A tyrosine on one of the helices of gamma-glutamylcyclotransferase sat near the middle of the site, with further tyrosines and a scattering of acidic side chains around it. The enzyme, from Gammaproteobacteria, was the target for a 77-residue helical minibinder. All structures and effects on binding described here were computed by a structure prediction model, so they are presumably fair estimates but were never measured.

The target sequence was: MYDSNATEQKLKSDYLFVYGTLRGTCESDAHKEYLRGADFVSPAKIRGKLYLVDYYPGLVLSETEHWALGEVYLIENEAQLHDLDVYEGCAKNSPQPHEYERRIVSAVLSSGENINAWAYIYKQDTSKFKLIESGDFLEK

The starting binder was: MSEIDRIFEALLERYAGDEEISAKLRELREIEREFDPDSPEDRKELFAIMRELAFLRRSGMEEQVRAYLEEALEAFQ

A model of the two together, with the target as the first chain:
Amino acid sequence: MYDSNATEQKLKSDYLFVYGTLRGTCESDAHKEYLRGADFVSPAKIRGKLYLVDYYPGLVLSETEHWALGEVYLIENEAQLHDLDVYEGCAKNSPQPHEYERRIVSAVLSSGENINAWAYIYKQDTSKFKLIESGDFLEK
Amino acid sequence: MSEIDRIFEALLERYAGDEEISAKLRELREIEREFDPDSPEDRKELFAIMRELAFLRRSGMEEQVRAYLEEALEAFQ
Repeated sequence: MYDSNATEQKLKSDYLFVYGTLRGTCESDAHKEYLRGADFVSPAKIRGKLYLVDYYPGLVLSETEHWALGEVYLIENEAQLHDLDVYEGCAKNSPQPHEYERRIVSAVLSSGENINAWAYIYKQDTSKFKLIESGDFLEK
Repeated sequence: MSEIDRIFEALLERYAGDEEISAKLRELREIEREFDPDSPEDRKELFAIMRELAFLRRSGMEEQVRAYLEEALEAFQ
């Protein structure tokens, strides 16, 4: 079967950028349960603002001077990514409104290399939450 | 303290005056304590439920907390 390849358009990635409870350095149960089998690639950062939503942060993309610090993982398979969508409340059948949305971002690895990775972007109002000035959930 | 324990404690504190919600929360907590340690799927499902409940509580969606909690309990029947 011939698939359409007339244009370059859809970004897909096997990589996931995490900045909160899913970080390995958080030593959380969520990391253990949801990223089992995923390979750690690098510390990384993206352009964005990190807010303290609850016991976990929310990321809002921004072209300003702010950086959100995190980690990039190579996702093992599609089922793992689906489970992550359920955890972040943005799977197809997750209750509305969705707290997060999964989007492709440009992550800067510790090497300085850029890669495209999935990230969970916060979709609710952040005006009442504290900005994590450091951009690092572990230094909030 | 685990993320799940933290969320249970916050919910139980918030709904201490609502005996129906409190009883359901305690029931869900007992179900979590009886999970087969060799079956990670149940624990992952609970993680997702607890994150959603935390979001609903923080957003002031009290009716949705009650409804979702009841649906969650039925899912583990």

The binder lay on the site mainly through its third helix, with smaller contributions from the first and fourth. The central tyrosine, the target's Y87, touched the binder's E3, F47 and R51. At each step a script mutated the best design so far, called the template, and the variant was compared with it.

The first step was R58I, and predicted affinity for the target decreased sharply. R58, on the binder's third helix, had formed salt bridges with the target's D54 and E99, hydrogen-bonded to Y56 and Y122, and rested against V53 and F129. With isoleucine there, the model could not place the binder reliably. A short, branched hydrocarbon offers neither charge nor hydrogen bond donors, so this acidic, tyrosine-lined patch was probably left without a partner.

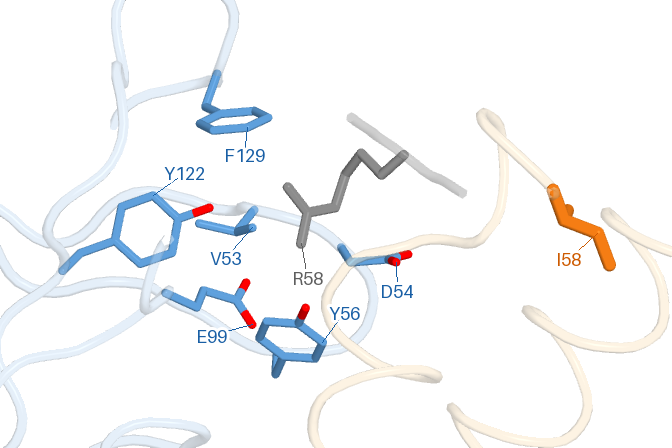
R58I laid onto the template's pose near the target's D54, Y56, E99 and Y122, with the old side chain in gray, the new one in orange and target residues in blue. Here and below, any dashes link polar atoms that lie close in one sampled model; only those that persist from model to model count as bonds in the text.

When F47W was tried, it came out far behind the template in predicted binding. The binder's F47, also on the third helix, had been nestled among the target's D29, A30, E33, Y34 and Y87. The tryptophan variant had no dependable binding mode. Its aromatic character was preserved, which suggested that the larger indole did not fit a space that accommodated a phenyl ring.

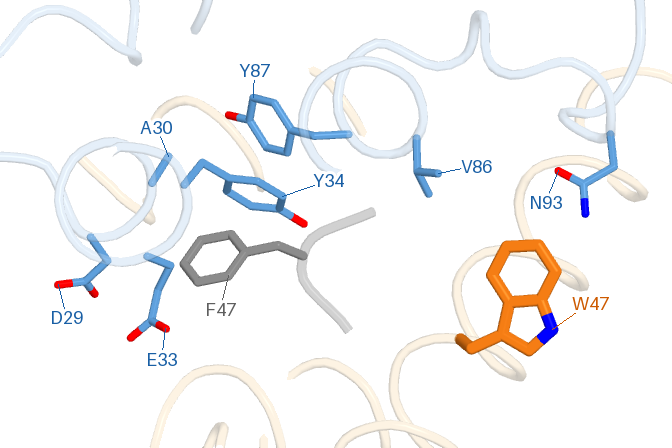
F47W overlaid on the template's pose, among the target's D29, A30, E33, Y34 and Y87.

The predicted affinity conferred by E45R/F47Y trailed that of the template by a wide margin. The binder's E45 had only grazed the target's Y34, whereas F47 had filled the space between Y34 and Y87. The pair reversed a charge at the edge of the third helix and added a hydroxyl to a closely surrounded ring. No trustworthy complex emerged, and this step could not divide the blame between the two mutations.

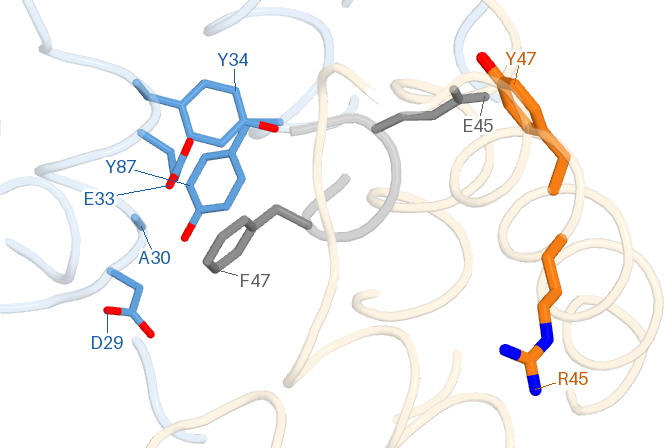
E45R/F47Y set onto the template's pose, with the target's A30, E33, Y34 and Y87.

The modelled grip of the R51E variant loosened drastically. R51, a turn beyond F47 on the binder, had lain against the target's Y56 and Y87, hydrogen-bonding to Y87 and pairing with E88. The model could not settle on a placement for the variant. Glutamate would have faced E88 with a like charge, so repulsion in place of a salt bridge was a likely cause.

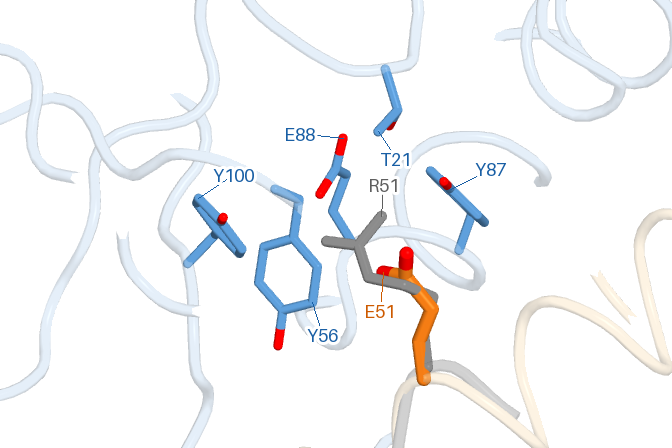
R51E superposed on the template's pose, beside the target's Y56, Y87, E88 and Y100.

After R51N, predicted affinity was also much lower, and the pose was again uncertain. Asparagine is neutral and can form hydrogen bonds, but it is short and cannot make a salt bridge with the target's E88. Avoiding repulsion was apparently not enough: the position seemed to need a positive charge, a long reach past the target's tyrosines, or both.

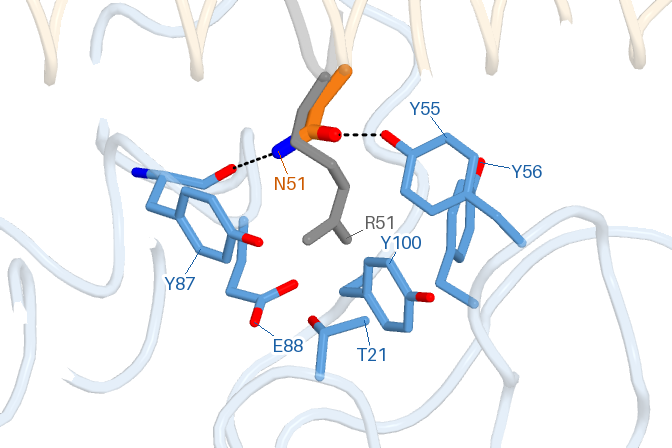
R51N with the target's Y56, Y87, E88 and Y100.

With the binder carrying Y68A, its predicted affinity fell steeply. Y68, on the fourth helix, had touched only the target's P95, yet cutting it back to a methyl group left no convincing complex. Aromatic rings pack well against proline, and that contact may have mattered more than its extent suggested. The tyrosine may also have braced the binder's own helices, a possibility the interface contacts could not test.

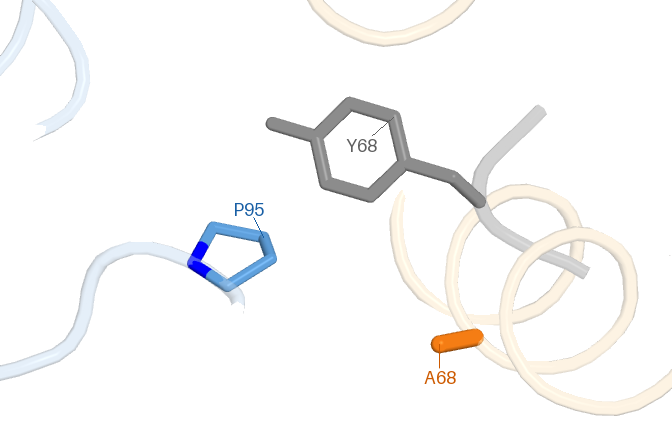
Y68A laid onto the template's pose, next to the target's P95.

Following E45R on its own, computed affinity decreased greatly, and the binder had no well-defined position on the target. The glutamate's glancing contact with the target's Y34 did not explain so large an effect. The result did show that E45R could have accounted for the earlier E45R/F47Y outcome, leaving the effect of tyrosine at binder position 47 unknown.

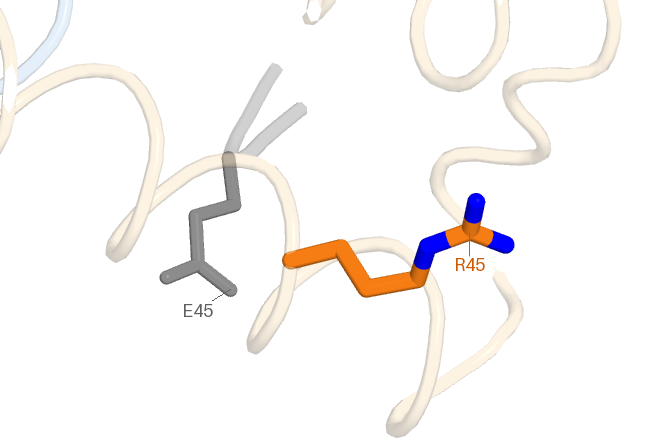
E45R overlaid on the template's pose, with no target residue near enough to be drawn.

R6I/R58V, once modelled, finished well behind the template. The binder's R6, on the first helix, had leaned on the target's Y55, and R58 had tied together the patch around the target's D54 and E99. Both gave way to branched hydrocarbons, and no reliable pose was found. Valine lacks the same features as the isoleucine tried at 58, which offered a sufficient explanation, but R6I was never assessed separately.

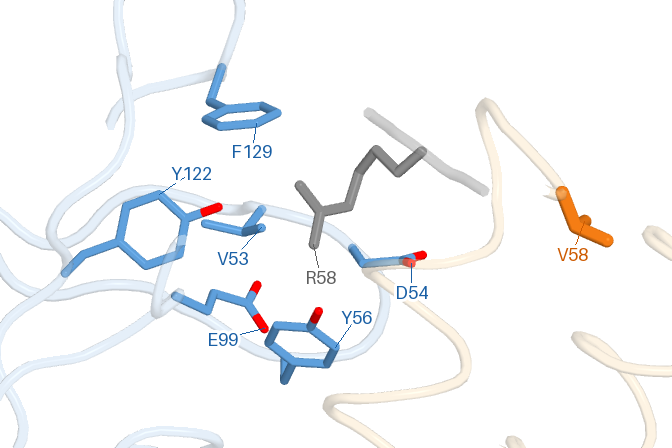
R58V set onto the template's pose, among the target's V53, D54, Y56, E99, Y122 and F129.

The predicted affinity conferred by P40H exceeded that of the template. The proline, at the beginning of the binder's third helix, had scarcely reached the target's E33. Histidine hydrogen-bonded to both E33 and R36 of the target and packed against R36. An imidazole can donate and accept hydrogen bonds, which plausibly suited a spot where an acid and a base lay together. P40H was carried forward into the template.

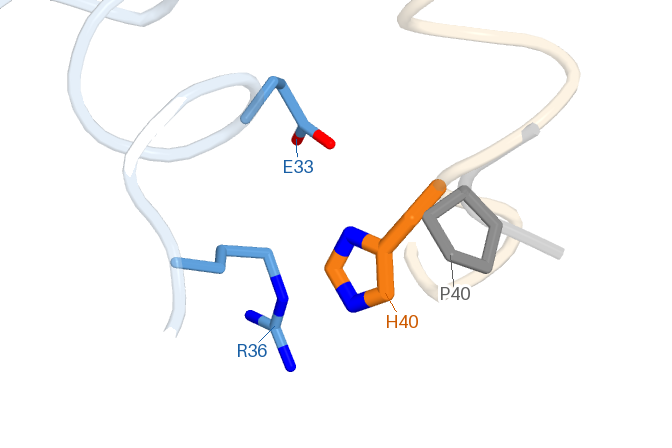
P40H with the target's E33 and R36.

The computed grip of the I7V/A54P variant was far looser. The binder's I7, on the first helix, had packed against the target's Y55, while its A54 had lightly brushed the target's D54 and Y56. The variant could not be positioned with any certainty. Proline within a helix removes a backbone hydrogen bond and tends to bend it, here between the binder's R51 and R58. That made A54P the likelier culprit, although the shorter side chain at 7 may have contributed.

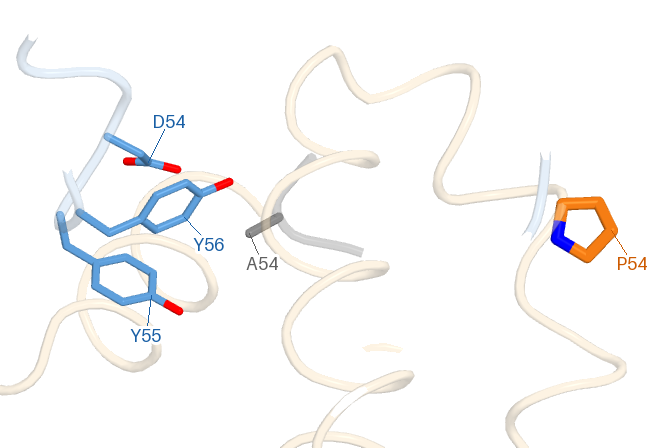
A54P superposed on the template's pose, by the target's D54, Y55 and Y56.

After R51K/E52Y, predicted affinity was higher. Lysine at binder position 51 gave up the hydrogen bonds that arginine had made to the target's Y87 and Y100 in this template, but it kept the salt bridge with E88 and packed against Y56, Y87 and Y100. Next door, the binder's E52 had simply rested on the target's P95; tyrosine retained that contact and hydrogen-bonded to the backbone of Q96 and P97.

Elsewhere, the binder's R58 gained a hydrogen bond to the backbone of the target's V53, and its R6 lost contact with the target's Y55. The binder's E3 traded its hydrogen bond to the target's Y87 for one to the backbone of D29, close to that residue's like charge. This step alone could not credit either mutation, and both entered the template.

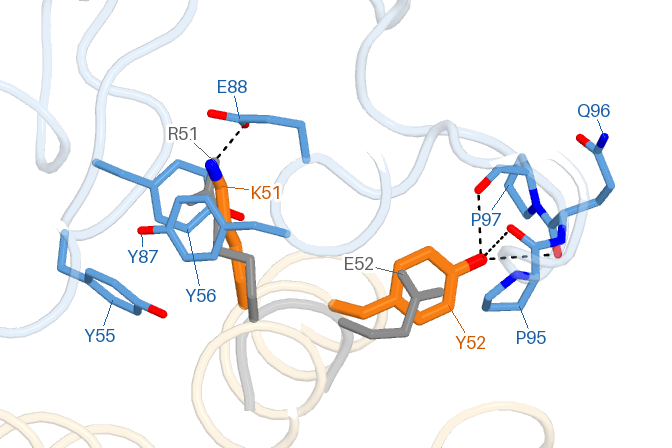
R51K/E52Y with the target's Y56, Y87, E88, P95, Q96 and P97.

When the binder carried Y52Q, its predicted affinity held about steady. Glutamine lost the hydrogen bonds to the target's backbone and made only faint contact with P95. Salt bridges also shifted: the binder's R14 took over from its R57 at the target's D54, and its R43 lost one with the target's E33. The tyrosine's contacts therefore seemed dispensable, or at least easy to compensate for. The template kept Y52.

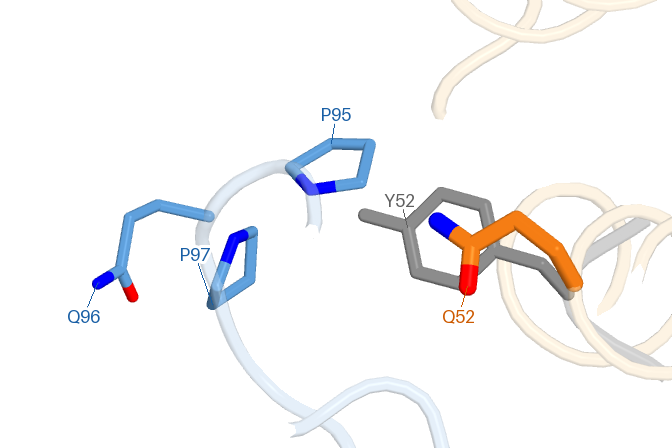
Y52Q beside the target's P95, Q96 and P97.

Following A48E/K51Y, predicted affinity dropped heavily. The binder's small A48 had sat against the target's V86, and K51 had reached among the target's tyrosines to E88. The model gave no credible arrangement for the variant. Glutamate would have pressed a charge against a hydrophobic side chain, while tyrosine at 51 removed the positive charge, as glutamate and asparagine had done. Either mutation could have been responsible.

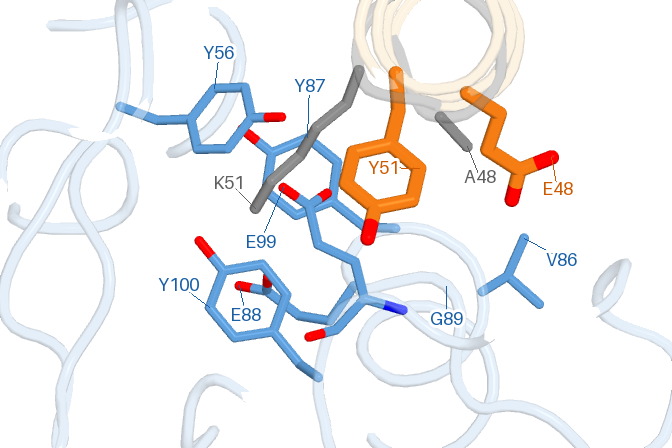
A48E/K51Y laid onto the template's pose, with the target's Y56, V86, Y87, E88 and Y100.

Put to the model, E45M came out ahead of the template. Like the glutamate before it, methionine only skimmed the target's Y34, and the sole change elsewhere was the loss of a salt bridge from the binder's R43 to the target's E33. The contacts did not explain the gain. Methionine favors helices, but so does the arginine that had fared badly here in an earlier template, so a preference for an uncharged side chain was only a tentative reading. E45M joined the template.

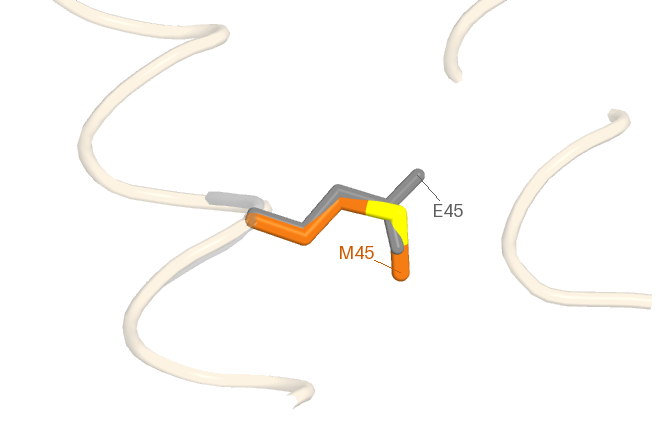
E45M, with no target residue within drawing range.

The affinity predicted for E3R/R58K fell far short of the template's. The binder shifted on the target, and lysine at 58 ended up against the target's E33 and Y34, paired with D83, away from the D54 and E99 patch that arginine had held. Arginine at binder position 3 replaced a glutamate that had lain near the target's D29, and it now contacted Y56, Y87 and E99 and formed a salt bridge with E88. The binder's K51 lost its packing on the target's Y100, and its Y52 lost a hydrogen bond to the backbone of P95. Lysine may have been unable to sustain arginine's network, or the new arginine may have drawn the binder out of place.

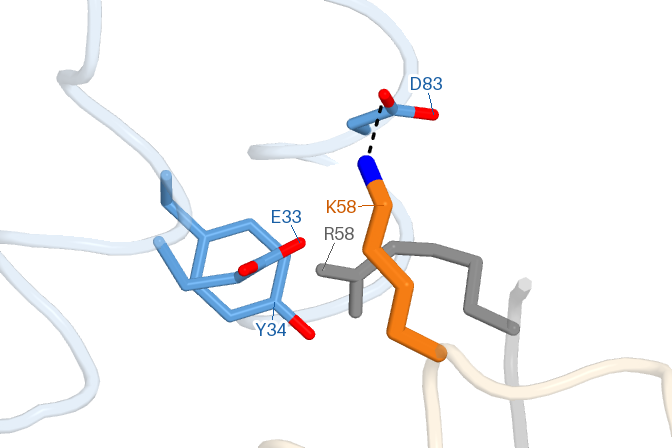
R58K near the target's E33, Y34 and D83, with the old binder laid onto the new pose.

The modelled grip of the R43W variant neither tightened nor loosened appreciably. Near the start of the binder's third helix, tryptophan lay against the target's E33 just as arginine had, and the binder's H40 regained a hydrogen bond to the target's R36. Exchanging a charge for a bulky ring with so little effect suggested a permissive position at the rim. The template retained R43.

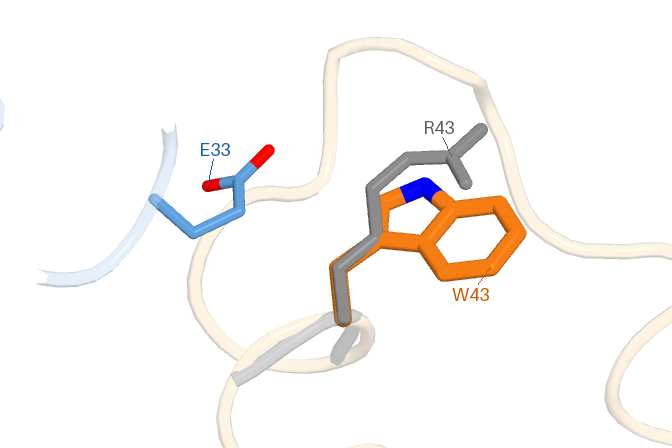
R43W against the target's E33.

After K51R/F55R, computed affinity was much lower. Arginine at binder position 51 kept the salt bridge to the target's E88 and added contacts with Y55 and a hydrogen bond to Y87, but it no longer packed on Y100. The binder's F55 had spread across the target's P97, E99 and Q124, whereas its replacement touched only E99. The binder's Y52 also lost hydrogen bonds to the backbone of the target's P95 and Q96, and M50 replaced I7 against the target's Y55. Weaker packing on the proline-rich loop was a plausible cost, though the two mutations were confounded.

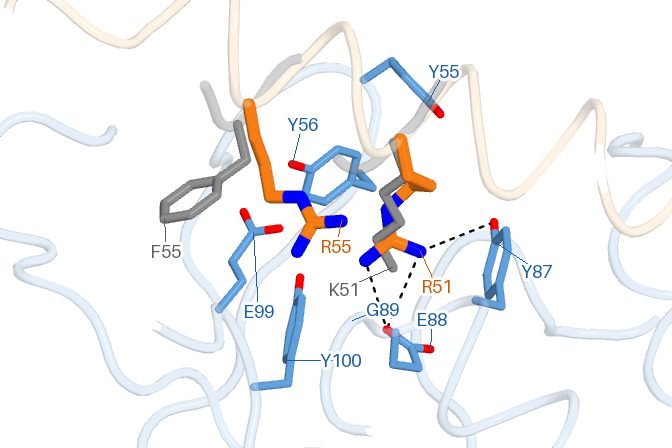
K51R/F55R with the target's Y55, Y56, Y87, E88, E99 and Y100.

With the binder carrying K51R alone, predicted affinity fell, though less steeply. Arginine again paired with the target's E88 and hydrogen-bonded to Y87 while losing the packing on Y100. Among smaller rearrangements, the binder's E3 and R6 came to rest on the target's Y55, and its Y52 lost the hydrogen bond to the backbone of P95. The slimmer lysine apparently fitted better among the target's tyrosines, even without arginine's hydrogen bond. This supported crediting R51K with at least part of the earlier gain, and implied that F55R had added a penalty of its own in the previous step.

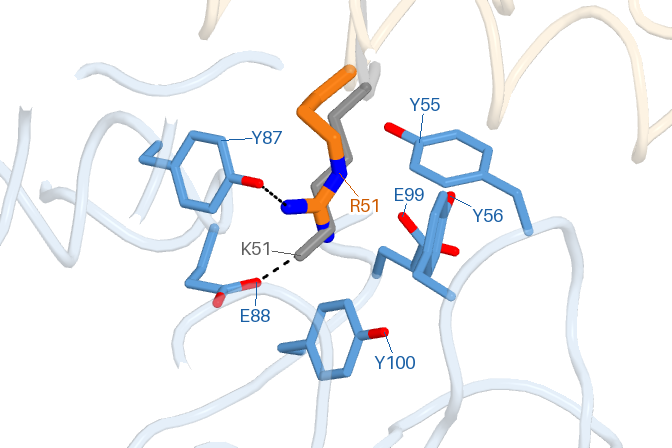
K51R among the target's Y55, Y56, Y87, E88 and Y100.

Following R43Y, predicted affinity was essentially maintained. Tyrosine packed on the target's E33, as arginine and tryptophan had, and no other contact changed. Binder position 43 appeared to accept a large side chain whether charged or aromatic, and the mutation was not adopted.

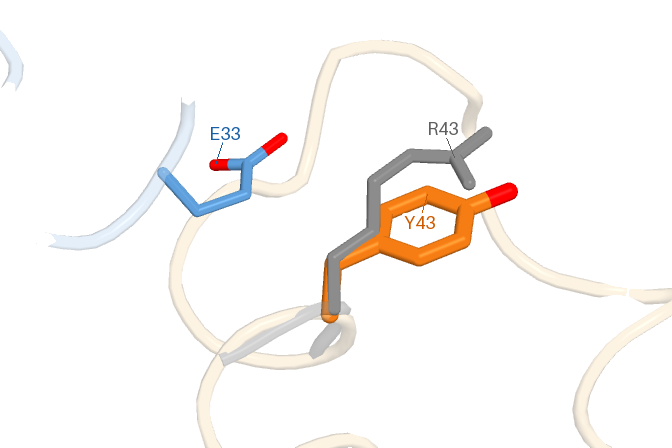
R43Y alongside the target's E33.

The best design overall carried P40H/E45M/R51K/E52Y. It was predicted to bind far better than the starting binder, with a confidently modelled interface.

Its sequence was: MSEIDRIFEALLERYAGDEEISAKLRELREIEREFDPDSHEDRKMLFAIMKYLAFLRRSGMEEQVRAYLEEALEAFQ

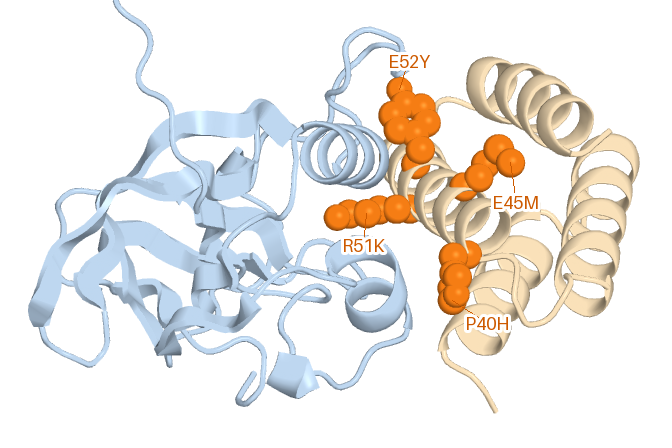
The whole final complex, with the target in pale blue, the binder in pale orange and the side chains that differ from the start as orange spheres.

Taken together, the predictions favored a third helix that presented long basic side chains to the target's acidic, tyrosine-lined patches. They favored arginine at binder position 58, facing the target's D54 and E99, and a positive charge at 51, preferably lysine, reaching between the target's Y56, Y87 and Y100 to E88. Phenylalanine suited binder position 47, between the target's Y34 and Y87, and aromatic rings at 68 and probably 55 suited the target's P95 and P97. At the edges of the binder, histidine at 40 was preferred beside the target's E33 and R36, and methionine at 45 for reasons that remained unclear. Binder position 43 tolerated large aromatics, and 52 accepted tyrosine or glutamine.

The predictions argued against a branched hydrocarbon at binder position 58, an acidic or short neutral residue at 51, tryptophan at 47, alanine at 68 and arginine at 45. Proline at 54, glutamate at 48, tyrosine at 47 or 51, lysine at 58 and arginine at 3 or 55 appeared only in poorly faring pairs, so the case against each of them was less certain.